# Substitutions in a nanobody modelled against zebrafish Wdr83

The target was WD repeat domain-containing protein 83 (Wdr83) from Danio rerio. The modelled site spanned strands and loops, and mixed charged side chains with nonpolar patches.

Target sequence: MAFPQPRPQAPQLPQHLWRTVDCQQGAVRAVRFNADGNYLLTCGSDKSLKLWSVSRGTLLKTYSGHGYEVLDADGSYDNSQLCSCSSDKTVILWDVASGQVTRKLRGHAGKVNCVQFNEEATVMLSGSIDGTVRCWDTRSRRMEPIQILDESQDGISSLKVSEHELLTGSVDGRVRRYDLRMGQLQVDYIGSPITCVCFSRDGQCTLSSSLDSTVRLLDKSTGEMLGEYSGHVNKGYKLDCCLTDKDTHVLSCSEDGHVYYWDLVEGSLTLKLPVGKAVVQSLSFHPTEPRLLTSMEGRVQVWGAEPEDAAENES

Starting nanobody (VHH, 123 residues): QVQLVETGGGLVQPGGSLRLSCTASGFTFRTYYMSWVRQAPGKGLEWLSGISWGGTDTYYADSVKGRFTISRDNAKNTLYLQMNSLQPDDTAVYFCARLPDTWVLPYGSFDYWGQGTQVTVSS

The predicted pose of the binder on its target:
Amino acid sequence: MAFPQPRPQAPQLPQHLWRTVDCQQGAVRAVRFNADGNYLLTCGSDKSLKLWSVSRGTLLKTYSGHGYEVLDADGSYDNSQLCSCSSDKTVILWDVASGQVTRKLRGHAGKVNCVQFNEEATVMLSGSIDGTVRCWDTRSRRMEPIQILDESQDGISSLKVSEHELLTGSVDGRVRRYDLRMGQLQVDYIGSPITCVCFSRDGQCTLSSSLDSTVRLLDKSTGEMLGEYSGHVNKGYKLDCCLTDKDTHVLSCSEDGHVYYWDLVEGSLTLKLPVGKAVVQSLSFHPTEPRLLTSMEGRVQVWGAEPEDAAENES
Amino acid sequence: QVQLVETGGGLVQPGGSLRLSCTASGFTFRTYYMSWVRQAPGKGLEWLSGISWGGTDTYYADSVKGRFTISRDNAKNTLYLQMNSLQPDDTAVYFCARLPDTWVLPYGSFDYWGQGTQVTVSS
């Protein structure tokens, strides 16, 4: 009598739909986990920002104050504050509990595409189609930026902050990494408009997506290209890319209604996740679990690594 | 108030060249995607070319690719179209147009247009 041999455990990848969230915000331009992954933010073309419980799928609060669509948002590490940016050229700092606008920051000359707190939430960083990154002190009553970075020759599409480093992506086809402690700038030339940038979880690599329908992994210290991932469609939209919670796979949104997964090391396509029939514009990967958020038009979905009945405790 | 004023049109022989200019005022020019479109006699609008905010990314319709070059000078608030190898079917009114949505590539709605400049290609 032969027993079946157990198969080697494949990496857990979020491919099973757990939840669809009806946001009622028009098109959702960005979805974001908060720092602990228990909440999600939805950035609406209806000018609203909404906060949701991931586990319950329920709306917790609506934040109204932007004059045009909300393009990005971030939550502080302690869940006390939110920041958001908009086509109205402003950055807003919100008090989470009250829903009140703490600060409405002006100065960008065009739409603000991206915003993030630093790790300590003492600074907000914003990137605009005006080609500048602006740094705002969250603790000060001053309405002026504490620093303006204007090295980019075209609009800023994406930014990410990790410890003392700022990573930016520009339509000028360059990824820029600022080491703010040492006063250094490294520039990696990709050659096509950048749509999204991020750090690897181990902090040793950078990932970028661009309008040549290619995602690239670079060694942070040398700028050497370590991987190149293609087959998806990214020709005209600011689409998100990311790495999995354990740096095993590269993900990208696509204009063809899928999220693509590539093996980080081999570069081979592992999964082509059908989300729908429209542009998948935004995604966010859980900080520590194999869980994915996607947005496609007005539909936000939560994906998990196991079927709902195998993984779900009754919530 | 937003204004776009095109200049540089005129009569040119087949195979000739023209450079169109569009001077922008009343808005922050450098933060808008800009395009050139044309309308031949008795025909609808035809999108020709588009350019990103900083001028580093350009797009062309197949009908003009290789012959036309879009550029911009943000310090002078001016958009340009260099037109080479002109043929009689390039005869049209040429318009400078502003695109309101910066991530919608070339077939989006335009929110402001210039008066246009006439280009006539004939022997």

Residues were numbered sequentially along each chain, not by an antibody scheme. Initially, the binder's CDR1 loop lay against target Ala109, Gly110, Ile129 and Asp130. CDR2 met target residues including Asp154, Val171 and Pro193, while CDR3 reached from target Lys111 to the loop bearing Gly236, Tyr237 and Lys238. All structures and outcomes reported here were computed predictions, plausible but unconfirmed by experiment.

Design 1. Binder tyrosine 33 to tryptophan in CDR1, together with tryptophan 53 to serine in CDR2, outperformed the starting nanobody in silico. Tyr33 had made no consistent contact, whereas Trp33 rested on target Val171. Trp53 had lain against target Ile129, Gly155 and Val171, and the much smaller Ser53 hydrogen-bonded to Asp154. The pair may have kept Val171 covered while giving the carboxylate another donor, although their contributions were not separated. This became the working design.

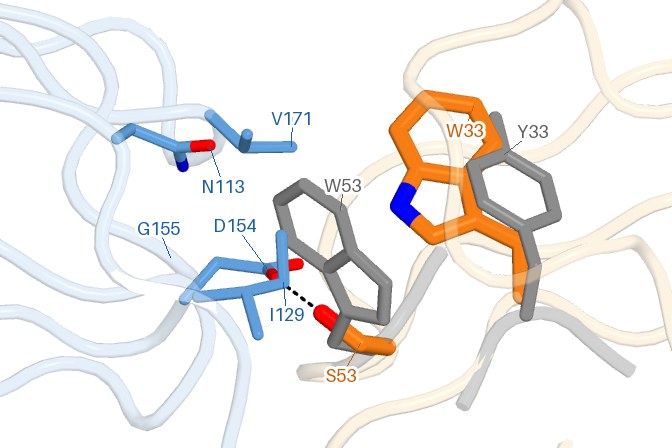
Binder tryptophan 53 to serine and tyrosine 33 to tryptophan, with old side chains gray, new ones orange, and target residues, including Ile129, Asp154 and Val171, blue. Throughout, dashed lines are the polar contacts of just the one model drawn; only those that persist from model to model count as bonds in the text.

Design 2. Returning binder serine 53 to tryptophan while changing leucine 105 to serine in CDR3 was computed to be strongly unfavorable. Ser53 had bonded to target Asp154, and Leu105 had packed against target Lys235 and Gly236. The altered nanobody could not be placed reliably, so its contacts were unknown. Neither substitution could be blamed alone, and neither was kept.

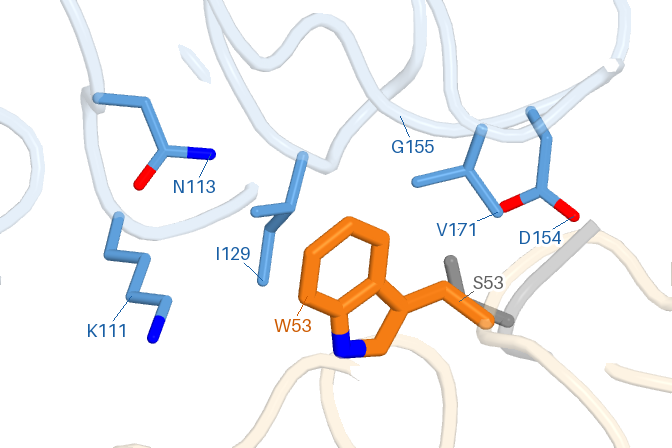
Binder serine 53 to tryptophan, with target residues including Ile129, Asp154, Gly155 and Val171.

Design 3. Binder serine 52 to alanine, in CDR2, came out far behind the working design in the prediction. The serine hydroxyl had hydrogen-bonded to target Asp154, and the variant had no dependable binding orientation. Because alanine differs only in lacking that hydroxyl, the bond probably helped anchor the loop. Ser52 was retained.

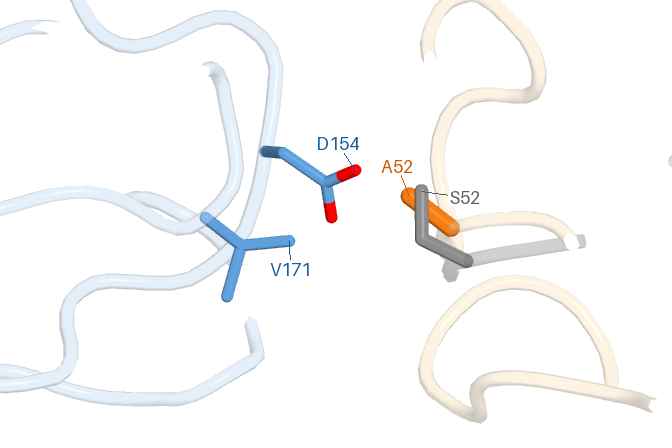
Binder serine 52 to alanine, with target Asp154 and Val171.

Design 4. Changing binder glycine 54 to asparagine, also in CDR2, was heavily disfavored by the calculation. Gly54 had bonded to target Asp154 through its backbone, whereas the position of the variant was uncertain. Glycine fits tight turns, so an added side chain may have crowded or reshaped this one. The glycine stayed.

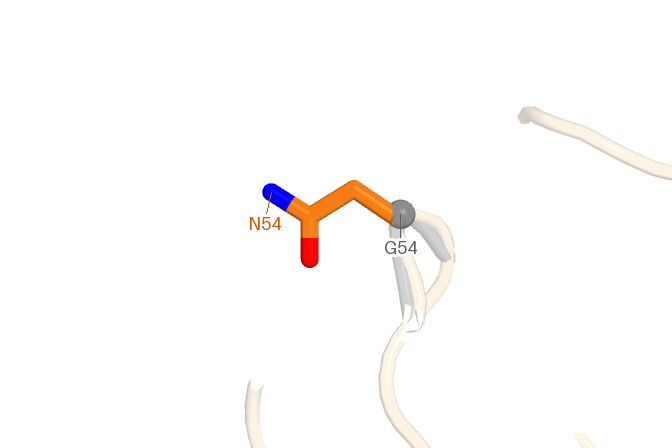
Binder glycine 54 to asparagine, with the old binder laid onto the new pose and no target residue near enough to draw.

Design 5. Binder threonine 56 to serine, in CDR2, was expected to reduce affinity sharply. Thr56 had touched target Gln153, Asp154 and Asp172, bonding to Asp154 through both backbone and side chain. No trustworthy arrangement emerged with serine. Since the hydroxyl remained, threonine's methyl group may have supplied packing or held that hydroxyl in place. The substitution was dropped.

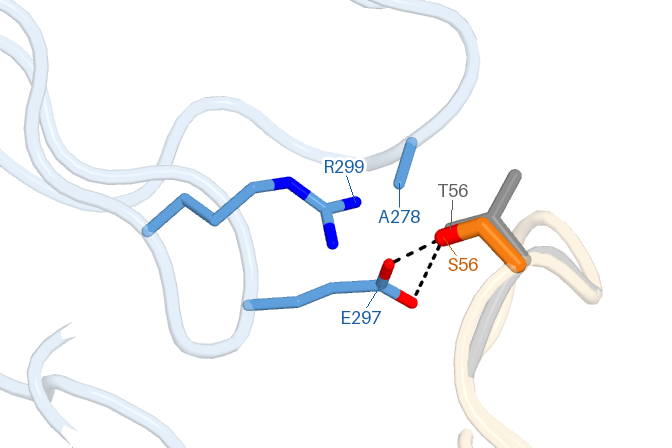
Binder threonine 56 to serine, with the old binder laid onto the new pose and target Ala278, Glu297 and Arg299 drawn.

Design 6. Binder glycine 54 to asparagine, now paired with valine 104 to glutamine in CDR3, greatly underperformed in silico. Gly54 had bonded to target Asp154, while Val104 had only grazed target Gly236. The new complex was too uncertain to interpret. Asn54 alone had produced a large setback in design 4, so the effect of Gln104 remained unknown. Both were discarded.

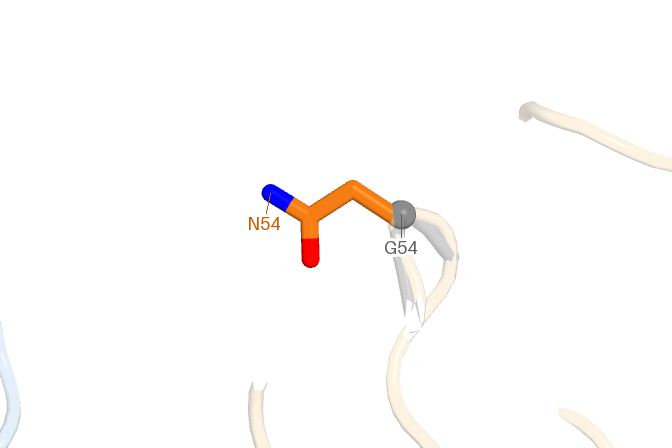
Binder glycine 54 to asparagine in design 6, with the old binder overlaid on the new pose and no target residue within drawing range.

Design 7. Changing binder aspartate 57 to leucine, in CDR2, was expected to enhance affinity substantially. Both side chains lay against target Pro193, so the difference probably came from chemistry. Leucine suits the nonpolar proline ring, whereas a carboxylate is costly to shield from water and may have been repelled by target Asp172. Leu57 entered the working design.

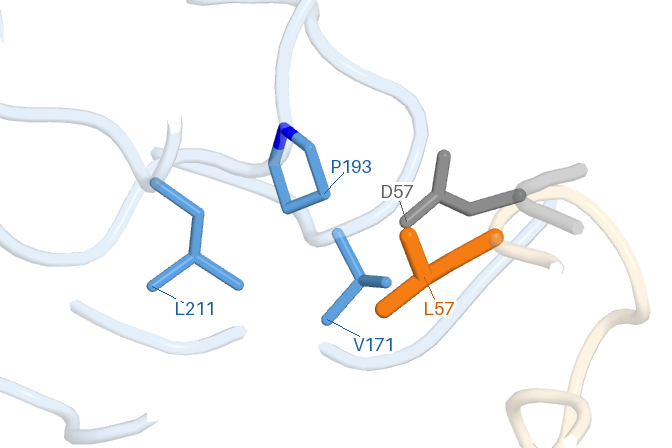
Binder aspartate 57 to leucine, with target Val171, Pro193 and Leu211.

Design 8. Binder leucine 57 to histidine came out about level in the prediction. His57 kept the contact with target Pro193, added Asp172, and hydrogen-bonded to the backbones of Val171 and Gly191. Elsewhere, binder Thr102 gained a backbone bond to target Lys111, but binder Ser53 lost its packing against target Ile129, and binder Trp103 exchanged target Ser157 and Val171 for Arg29 and Leu71. Gains and losses may have cancelled, and Leu57 remained.

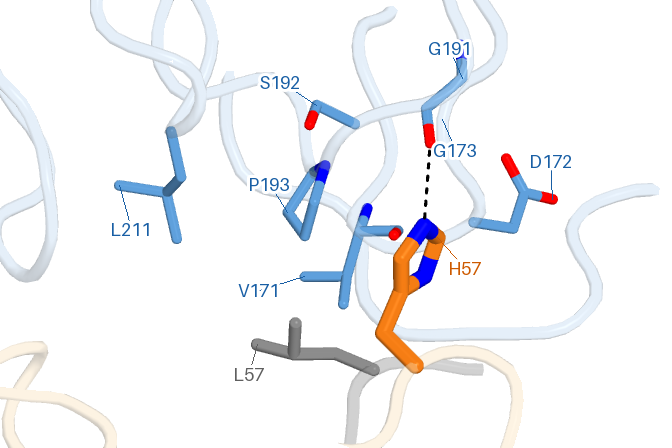
Binder leucine 57 to histidine, with target residues including Val171, Asp172, Gly191 and Pro193.

Design 9. Binder aspartate 101 to tyrosine, in CDR3, was computed to be highly unfavorable. In the working design, Asp101 had only brushed target Lys111. Tyr101 packed against target Lys89, Gly110, Lys111 and Ile129, and formed hydrogen bonds with Ser87 and Ala109. Binder Ser53 and Trp103 lost the same packing as in design 8, which had held level, so the contacts did not explain the result. Removing a negative charge near target lysines may have mattered. Asp101 was kept.

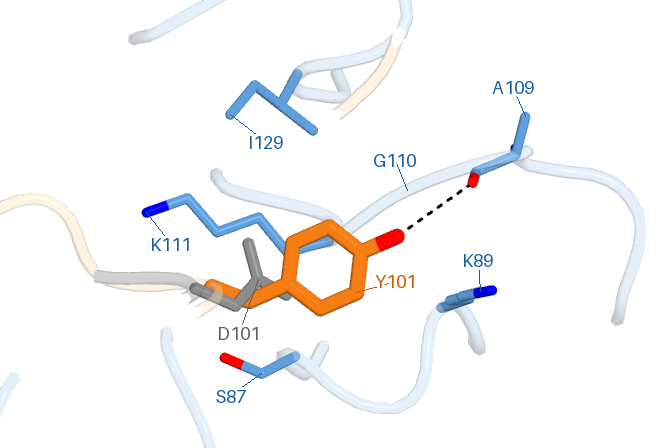
Binder aspartate 101 to tyrosine, with target Ser87, Lys89, Ala109, Gly110, Lys111 and Ile129.

Design 10. Changing binder leucine 57 to glutamate was disfavored by the calculation. Glu57 still met target Pro193 and also reached Val171, but packing was lost elsewhere, including that of binder Trp103 with target Leu211. As with the original aspartate, a negative charge appeared ill suited to this nonpolar patch beside target Asp172. The working design was unchanged.

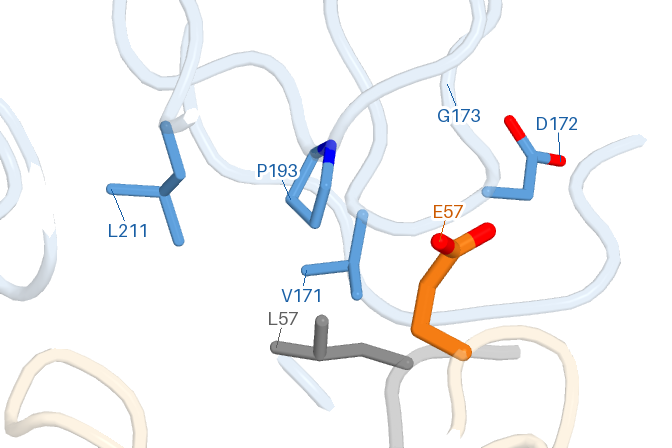
Binder leucine 57 to glutamate, with target residues including Val171, Asp172, Pro193 and Leu211.

Design 11. Binder leucine 57 to tyrosine came out ahead in the prediction. Where leucine had touched only target Pro193, tyrosine also reached Leu211, suggesting that its uncharged ring covered more of the patch. In CDR3, binder Asp101 gained a salt bridge and Thr102 a hydrogen bond, both with target Lys111. Tyr57 was carried forward.

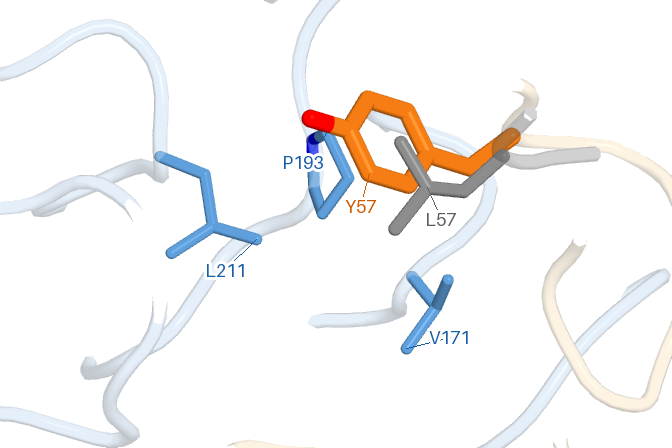
Binder leucine 57 to tyrosine, with target Val171, Pro193 and Leu211.

Design 12. Binder threonine 31 to asparagine, in CDR1, underperformed the working design in silico. Thr31 had fitted against target Ala109, Gly110, Ile129 and Asp130. Asn31 bonded to the Ala109 backbone and still touched Gly110 and Ile129, but not Asp130. Binder Asp101 also traded its salt bridge with target Lys111 for a backbone hydrogen bond. The new bonds apparently did not repay these losses, and Thr31 stayed.

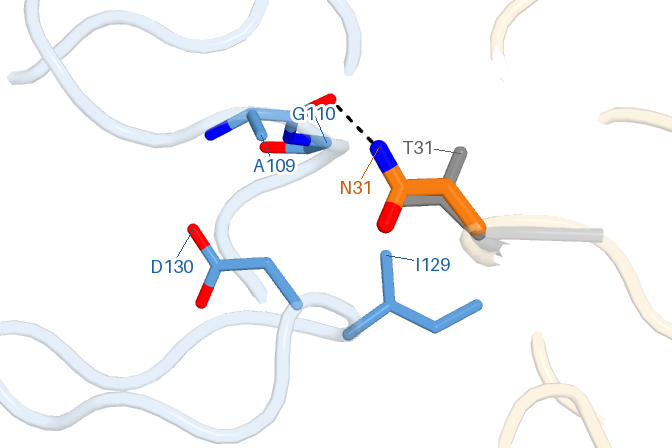
Binder threonine 31 to asparagine, with target Ala109, Gly110, Ile129 and Asp130.

Design 13. Changing binder leucine 105 to tyrosine, in CDR3, was computed to be roughly neutral. Leu105 had rested on target Gly236, whereas Tyr105 lay against target Tyr237 and bonded to it through the binder backbone. Binder Thr31 and Thr102 lost contact with target Ile129, and Thr102 its bond to target Lys111, perhaps offsetting any gain. Tyr105 was not adopted.

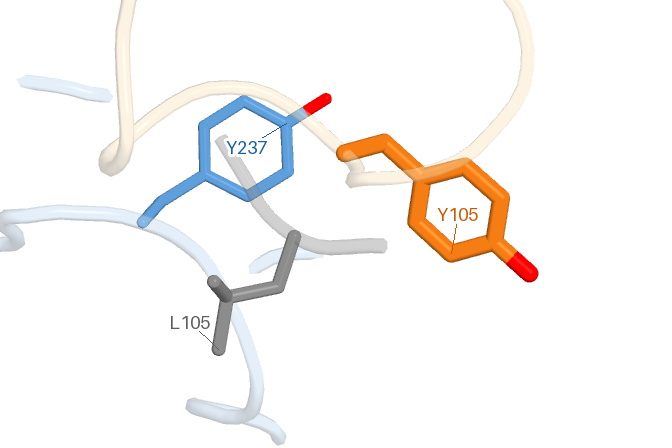
Binder leucine 105 to tyrosine beside target Tyr237, with the old binder laid onto the new pose.

Design 14. Binder valine 104 to histidine and leucine 105 to glutamine, both in CDR3, were together favored by the calculation. Val104 had shared a backbone hydrogen bond with target Gly236 and touched Tyr237; His104 instead met target Arg29 and Gln281. Gln105 gave up leucine's contact with Gly236 and only skimmed Arg29. Binder Trp103 gained backbone bonds to target Lys238 and Gln281, and binder Pro106 settled on target Gly236, although binder Thr102 lost contacts. The loop may have seated better as a whole, but neither substitution could be credited alone. Both were kept.

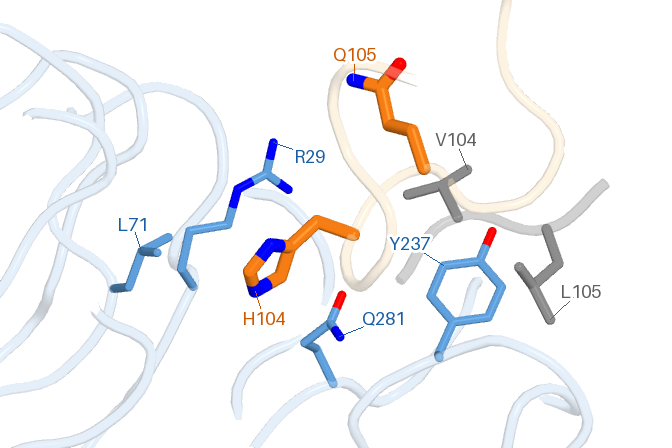
Binder valine 104 to histidine and leucine 105 to glutamine, with target Arg29, Leu71, Tyr237 and Gln281 and the old binder laid onto the new pose.

Design 14 was the best overall. It carried Trp33, Ser53, Tyr57, His104 and Gln105, had a confidently modelled interface, and came out far ahead of the starting nanobody in the prediction.

Final sequence: QVQLVETGGGLVQPGGSLRLSCTASGFTFRTYWMSWVRQAPGKGLEWLSGISSGGTYTYYADSVKGRFTISRDNAKNTLYLQMNSLQPDDTAVYFCARLPDTWHQPYGSFDYWGQGTQVTVSS

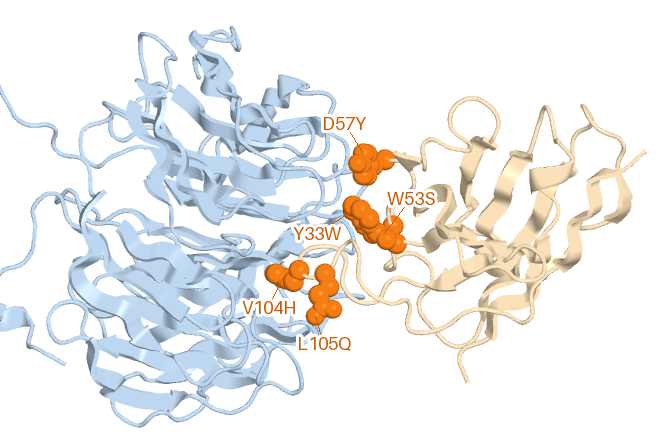
The final complex, with the target pale blue, the binder pale orange, and side chains differing from the start as orange spheres.

Overall, the predictions favored a compact CDR2 that surrounded target Asp154 with hydrogen bonds, using hydroxyl groups at binder positions 52, 53 and 56 and glycine backbones at 54 and 55. At binder position 57 they favored a nonacidic side chain over target Pro193, with tyrosine the best of those tried. In CDR1, they preferred threonine to asparagine at 31, while Trp33, introduced with Ser53, covered target Val171. In CDR3, binder Trp103 made broad contacts but was never varied, aspartate was preferred to tyrosine at 101, and His104 with Gln105 was favored as a pair. The calculations argued against trimming binder Ser52 or Thr56, enlarging Gly54, placing an acid at 57, or assuming that more contacts meant higher predicted affinity.